Nanobody recognition of a nucleotidyltransferase domain-containing protein from Methanomicrobiales

Target sequence: MDLLTPHSLSPAEKDVILHKITCYFFKKNEIIAGVLFGSFAEGTFRDIDIGLVLDNSFNPPRYYEQRLERELSNLIHFPLDIRVLNTAPLRFVYQVLKKQKVIFCSNQNAFSSFESRILREYLDYSYYLNRYRRELVGII

Starting nanobody (VHH): QVQLVESGGGLVQAEGSLRLSCLVSGDDFRIAVLGWYRQAPGKQREFVARILPAGTTAYADSVRGRFTISKDNSKKTLYLQMGSLQPEDTAVYYCRLVADDDYWGQGTQVTVSS

Predicted structure:
């Protein structure tokens, strides 16, 4: 497997991988939901991009994402890019959630609360950014 | 051991509708990746639609907008609502459950007359 060469898999092959990913994460009590992003969902890909929403009470240890990437890549034989969304940059999290490619969800209420908070924060950010631009134009 | 039983196939006129069902007995329906595939005479089996454990769906381009995949976890049943059917949709339709192993149903014939 060559990280520099894009992979091309049939839908049937991708679904086997998605099931293995689901089973791996479902065993982890701290993980609320997994969201697929990047090119794996759409076509050829170099790695499999997954955003994780964690339980708010869980404090991930150092290198948590890298540990999950290593363990899961040994099971599925493809490189992964795993990102904890709880502490990721707001714009990135919004873009991941906007695609709506949720693989699994073990706690719908917690996940819905997370989504609502991100949407609210992003809209507030966008409002302030647009207002700032308007004020600059008005000064000039 | 997992068994899949398709039903709801038959003969239908072009522009008609059918609803296929796939009843699953056995393990892990809730966390499985579920799908529909079809095979026309003389052709390879092709992807139609799939649904992830969270309910997220994907469709082949040829059926997008006309077919809807869904599931009912309490009934362990996978569905395919097929609308605006055309003669080229004529095929044997198979349900698939991806779990620890890869399971396929026996298939149900769908025939669309013009």
């Amino acid at each position: 497997m060559d990280l520099l060469t894009p992979h091309s898999l049939s839908p049937a092959e991708k679904d086997v991988i998605l099931h293995k990913i689901t089973c791996y994460f479902f065993k982890k009590n701290e993980i609320i939901a997994g969201v697929l992003f990047g090119s794996f969902a759409e076509g050829t890909f170099r790695d499999i991009d997954i955003g994780l929403v964690l339980d708010n009470s869980f404090n991930p240890p150092r290198y948590y994402e890298q540990r999950l990437e290593r363990e899961l890549s040994n099971l599925i034989h493809f490189p992964l890019d795993i990102r904890v969304l709880n502490t990721a940059p707001l714009r990135f999290v919004y873009q991941v959630l906007k695609k709506q490619k949720v693989i699994f969800c073990s706690n719908q209420n917690a996940f819905s609360s997370f989504e609502s908070r991100i949407l609210r924060e992003y809209l507030d950010y966008s409002y302030y950014l647009n207002r700032y631009r308007r004020e600059l134009v008005g000064i000039i | 051991q997992v068994q899949l039983v398709e039903s709801g196939g038959g003969l239908v006129q072009a522009e008609g509708s059918l609803r296929l069902s796939c009843l699953v007995s056995g393990d892990d329906f809730r966390i499985a990746v579920l799908g529909w595939y079809r095979q026309a005479p003389g052709k390879q089996r092709e992807f139609v639609a799939r649904i992830l454990p969270a309910g997220t769906t994907a469709y082949a381009d040829s059926v997008r907008g006309r077919f809807t995949i869904s599931k009912d976890n309490s009934k362990k049943t996978l569905y395919l609502q097929m609308g605006s059917l055309q003669p080229e949709d004529t095929a044997v339709y198979y349900c698939r459950l991806v779990a620890d192993d890869d399971y396929w149903g026996q298939g149900t014939q769908v025939t669309v007359s013009s």

The site on the target comprised helical residues P11, A12, K14, D15, V16, L18, H19 and T22, strand residues L36, I103, F104 and C105, and loop residues A41, K101 and V102. Residues are numbered sequentially along each chain, without an antibody numbering scheme. Every structure and outcome described here was computed, and none was measured. Each candidate carried mutations in the nanobody and was compared with the best design so far. Initially this was the starting sequence, which had no reliably predicted position on the target.

1. L52G, in CDR2, ranked worse than the starting design and was set aside. Glycine removed a hydrophobic side chain and allowed the backbone more freedom. Neither version could be placed on the target with confidence, so contacts could not explain the difference.

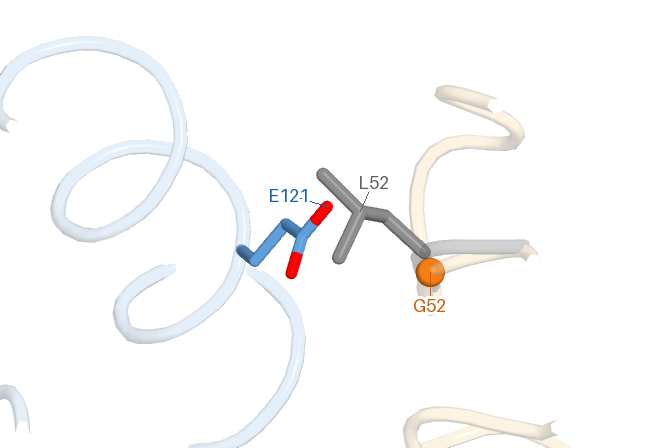
L52G near target E121, with the old binder laid onto the new pose; in the close-ups, old side chains are gray, new ones orange and target residues blue. The close-ups each come from a single predicted structure, whose polar contacts are dashed; the text goes by what most predictions agree on, which may be fewer bonds.

2. With R96T, in CDR3, the nanobody was expected to be a weaker binder, and the starting design stayed in place. A long, positively charged side chain had become short and neutral, but the binding geometry was uncertain both before and after.

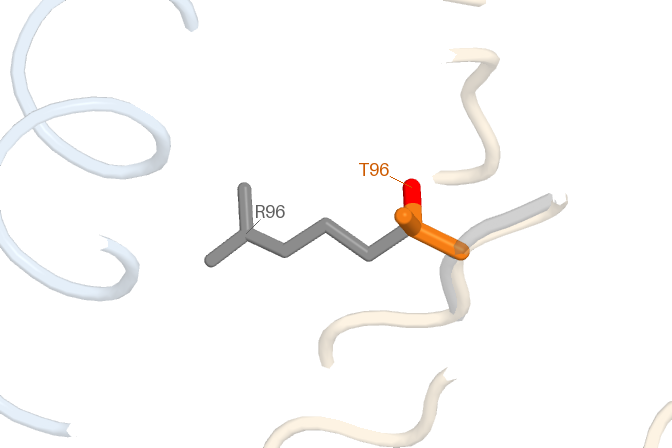
R96T, with the old binder laid onto the new pose and no target residue close enough to be drawn.

3. A99G, also in CDR3, ranked better and became the best design so far. A credible complex now emerged, in which the backbone of G99 formed a hydrogen bond with target H19. Glycine takes up little room and can adopt backbone angles that are unfavorable for alanine, and either property may have let the loop settle against the histidine.

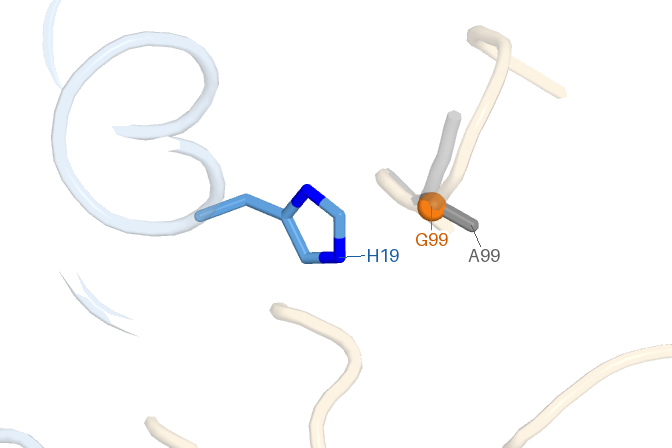
A99G and target H19.

4. The CDR2 mutation T56D ranked far worse. T56 had rested against target K101 and hydrogen-bonded to the backbone of target V102, whereas the aspartate version had no dependable pose. A negative charge beside a lysine might seem attractive, but aspartate lacks both the methyl group and the hydrogen-donating hydroxyl of threonine, which probably mattered more here.

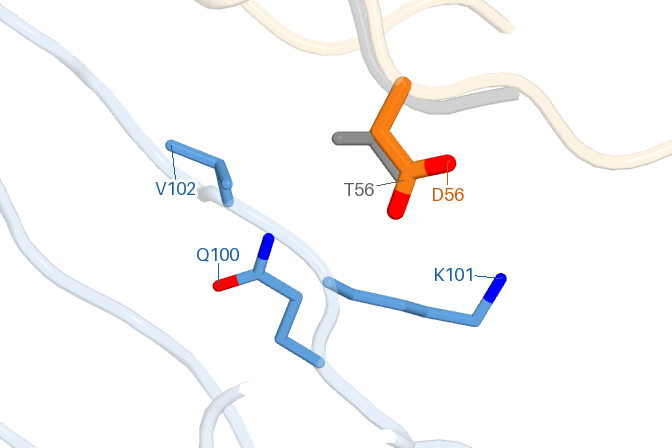
T56D with target Q100, K101 and V102.

5. R96K+V98S, both in CDR3, gave a candidate expected to be a much weaker binder. R96 had lain against target A12 and hydrogen-bonded to its backbone, while V98 had covered target D15, V16 and H19. The mutant could not be positioned reliably. Lysine kept the charge without arginine's flat guanidinium group, and serine gave up nonpolar surface, but their separate effects were unknown.

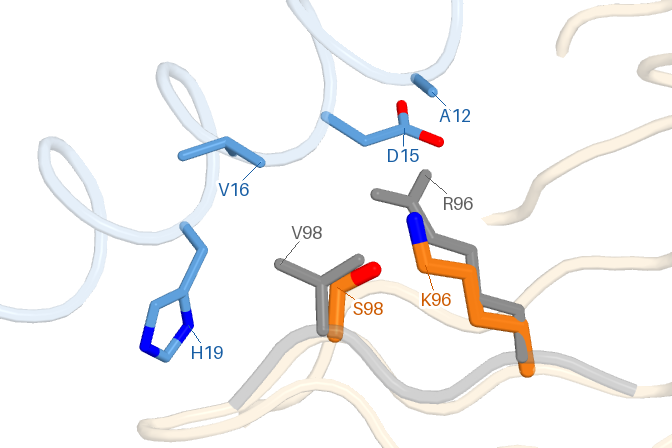
R96K+V98S with target A12, D15, V16 and H19.

6. R96H ranked worse than the best design so far, which still carried only A99G. Arginine's packing and hydrogen bond at target A12 gave way to an uncertain pose. Histidine is shorter and mostly uncharged. Together with the threonine result, this suggested that position 96 benefited from arginine's reach and charge, next to a helix bearing the acidic target residue D15.

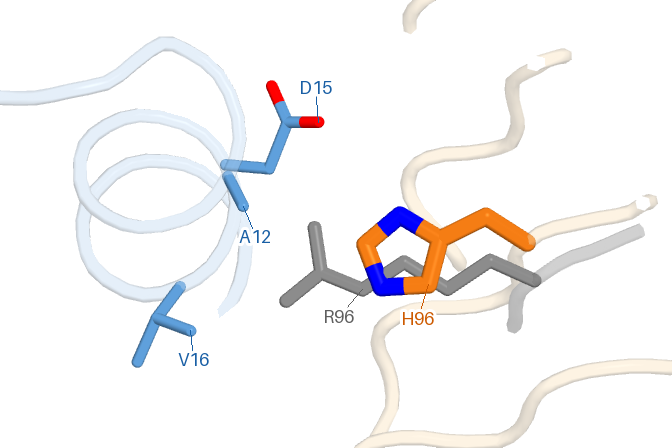
R96H with target A12, D15 and V16.

7. For A54W, in CDR2, the prediction was a much weaker binder. A54 had nestled against target V102 and F104, and its backbone had hydrogen-bonded to that of target I103. With tryptophan, no convincing complex was found. Backbone pairing requires the chains to approach closely, and a large indole ring probably could not be accommodated.

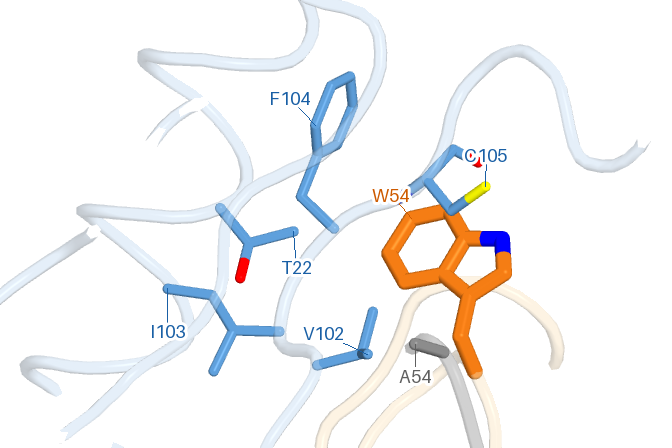
A54W with target T22, V102, I103, F104 and C105.

8. D28T+R30G, in CDR1, ranked better, and both mutations joined A99G in the best design so far. Position 28 had no persistent contact with the target as either residue. R30 had leaned on target F26, a contact that glycine did not replace. These contacts did not account for the gain. Removing the charges or loosening the loop might have helped, but neither mutation was tested alone.

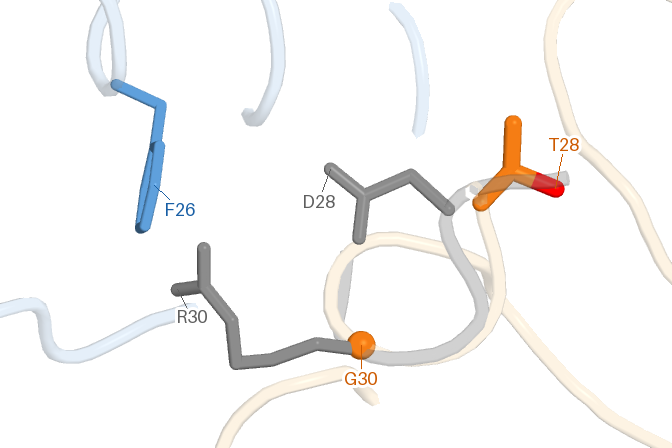
D28T+R30G and target F26.

9. A54W, now made in the design with the altered CDR1, again ranked far worse. Alanine had still been packed against target V102 and F104 and paired through its backbone with target I103, and tryptophan again left the pose unresolved. The repeat supported the inference of a local shortage of space.

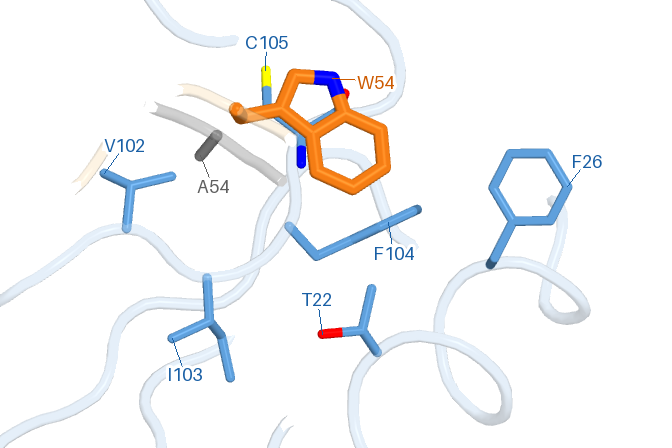
A54W with target T22, F26, V102, I103, F104 and C105.

10. The CDR3 pair V98Y+G99V was expected to bind much more weakly. In the best design so far, V98 touched target V16 and H19, and the backbones of both V98 and G99 hydrogen-bonded to that histidine. The mutant had no trustworthy placement. Both side chains had grown where the loop ran close to the helix, so crowding was plausible, though it could not be assigned to either one.

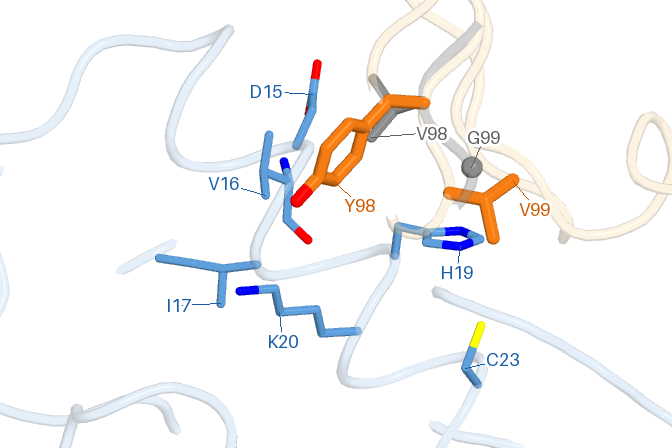
V98Y+G99V laid onto the earlier design's pose, with target D15, V16, I17, H19, K20 and C23.

11. V33T+A54L, spanning CDR1 and CDR2, ranked far worse. V33 had packed against target D15 and H19, and A54 had sat against target V102 to F104, but the model could not settle on a position for the mutant. Threonine put a hydroxyl in place of a methyl group at the helix, while leucine added bulk at the strand. Either could have been responsible.

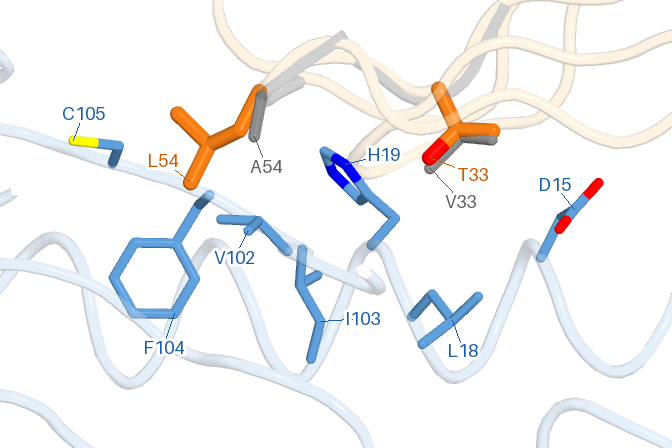
V33T+A54L laid onto the earlier design's pose, with target D15, L18, H19 and V102 to C105.

12. Combining mutations in CDR2 and CDR3, A54S+V98K also ranked far worse. The contacts of A54 with target V102 to F104, and of V98 with target V16 and H19, had no reliable counterparts in the mutant. Serine brought polarity to a hydrophobic patch, and lysine replaced a compact nonpolar group with a long, charged one. The pairing left open whether serine alone would have been tolerated.

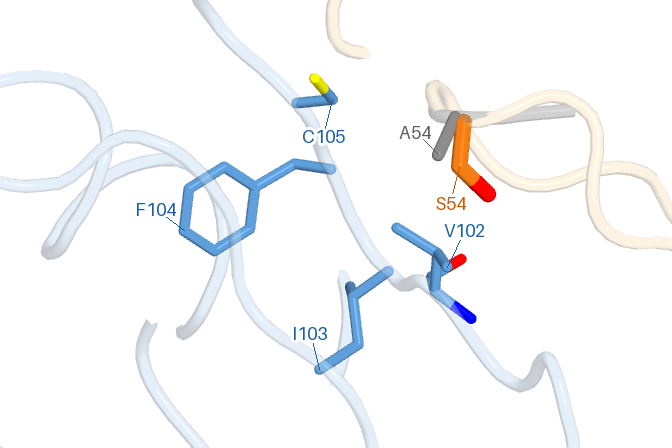
A54S laid onto the earlier design's pose, with target V102, I103, F104 and C105.

13. A much weaker binder was predicted for D100R, in CDR3. D100 had only grazed target H19, yet the arginine version lost its well-defined pose. So marginal a contact did not explain so large a change. The charge reversal may have disturbed the shape of the loop or its electrostatic fit to the target.

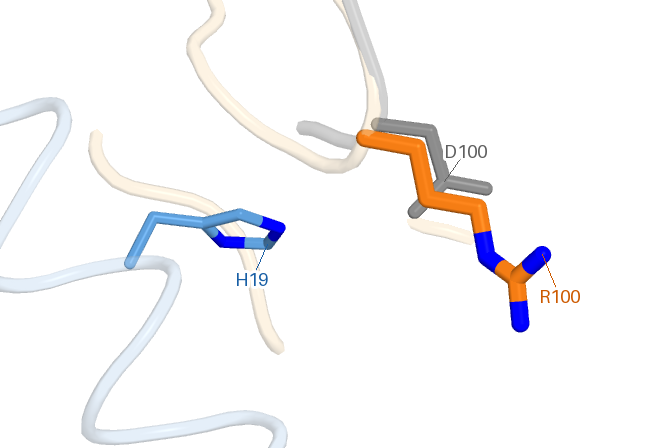
D100R laid onto the earlier design's pose, with target H19.

14. L52D, in CDR2, ranked far worse. L52 had made a hydrophobic contact with target L18, and with aspartate the placement became uncertain. Burying a carboxylate against leucine would cost it its surrounding water with little in return. Since glycine had also ranked worse, position 52 appeared to need a substantial nonpolar side chain.

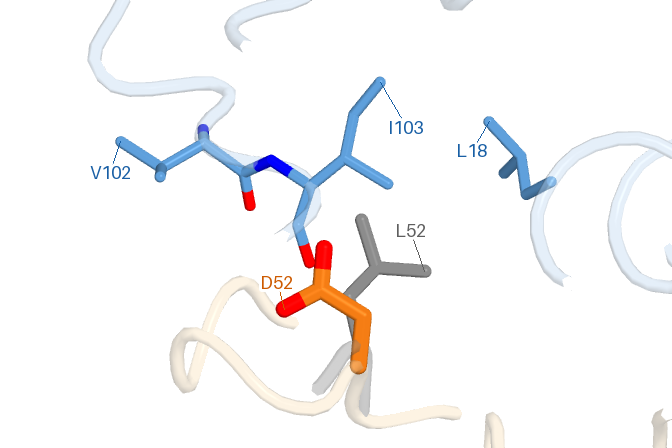
L52D laid onto the earlier design's pose, with target L18, V102 and I103.

15. With R50K+P53R, both in CDR2, the nanobody was expected to be a far weaker binder. R50 had packed against target D15 and formed a salt bridge with it, and P53 had rested on target F104. No secure pose remained. Lysine might not have reproduced the geometry of the bridge, and replacing proline exchanged a compact, rigid ring for a long, charged chain. The effects could not be separated.

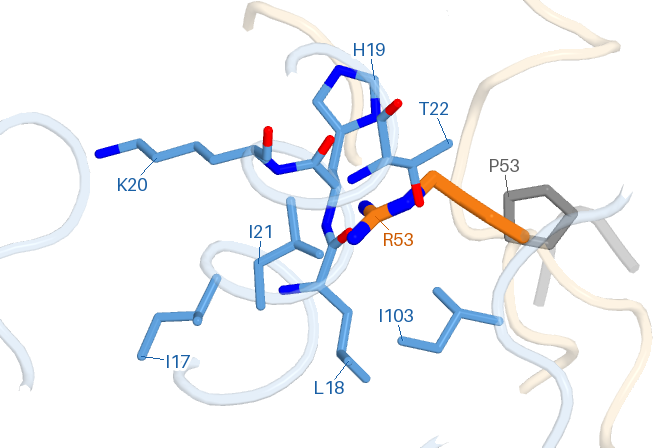
P53R laid onto the earlier design's pose, with target I17 to T22 and I103.

16. G99D, in CDR3, ranked far worse. Glycine's backbone hydrogen bond to target H19 gave way to a poorly defined complex. Glycine had now outranked both alanine and aspartate, and the pair containing valine had also fared badly. The simplest inference was that this turn of the loop fitted best without a side chain.

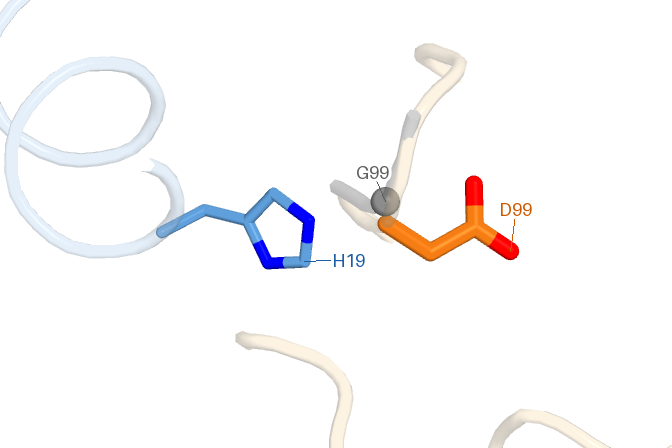
G99D and target H19.

17. A58W, in CDR2, ranked far better and was kept. Alanine had made no lasting contact, whereas tryptophan packed against target L36, A41 and K101. Its broad ring was well suited to those nonpolar side chains and to the hydrocarbon stem of the lysine. Elsewhere, binder Y37 gained hydrogen bonds to target D15 and the backbone of target A12, and binder R50 gained one to the backbone of target P11. The backbone hydrogen bonds from binder I31 and V98 to target H19, and from binder A54 to target I103, were lost. The nanobody seemed to have shifted slightly, with the new contacts outweighing those given up.

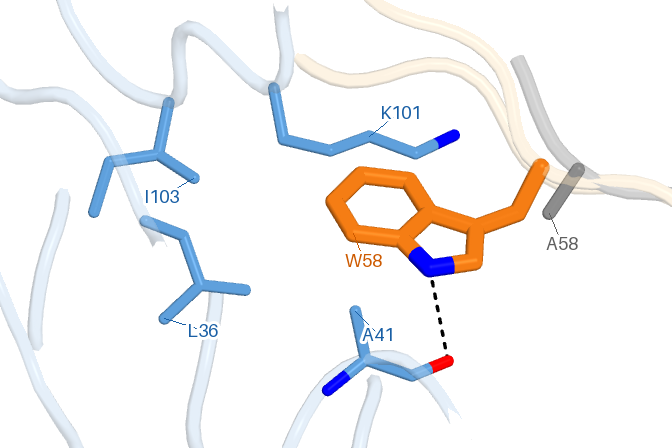
A58W with target L36, A41, K101 and I103.

The best design overall carried D28T+R30G+A58W+A99G. It ranked far better than the start, and its interface was predicted with confidence.

Final nanobody: QVQLVESGGGLVQAEGSLRLSCLVSGDTFGIAVLGWYRQAPGKQREFVARILPAGTTWYADSVRGRFTISKDNSKKTLYLQMGSLQPEDTAVYYCRLVGDDDYWGQGTQVTVSS

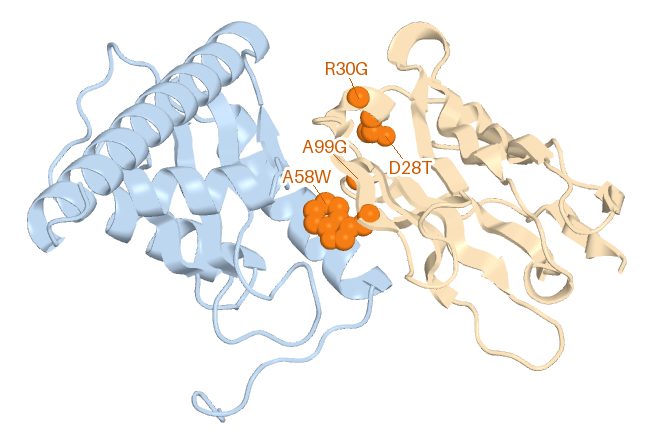
The final complex, with the target pale blue, the binder pale orange and the side chains that differ from the start as orange spheres.

The predictions favored a binder that engaged both the target's helix and the neighboring loop and strands. At the helix, binder R50 and R96 formed salt bridges with target D15 and hydrogen-bonded to the backbones of target P11 and A12, respectively. The framework contributed too, with binder Y37 hydrogen-bonding to target A12 and D15, and binder F47 lying on target P11. Nonpolar binder residues V33, L52 and V98 covered the stretch from target D15 to H19, with L52 also reaching target I103. Binder P53 met target T22, and glycine at binder position 99 offered its backbone to target H19.

At the loop and strands, the favored side chains were a small alanine at binder position 54 against target V102 and F104, a threonine at 56 bonding to the backbone of target V102, and a large tryptophan at 58 against target L36, A41 and K101. The backbone of binder T57 also hydrogen-bonded to that lysine.

The predictions argued against bulk at binder position 54, a side chain at 99, glycine or aspartate at 52, aspartate at 56, shorter replacements for R96 and charge reversal at 100. The preferences at binder positions 33, 50, 53 and 98 were less certain, because these were changed only in pairs. Added bulk was favored at position 58, where it reached target surface that alanine had left untouched, while the close contacts already in place were best preserved.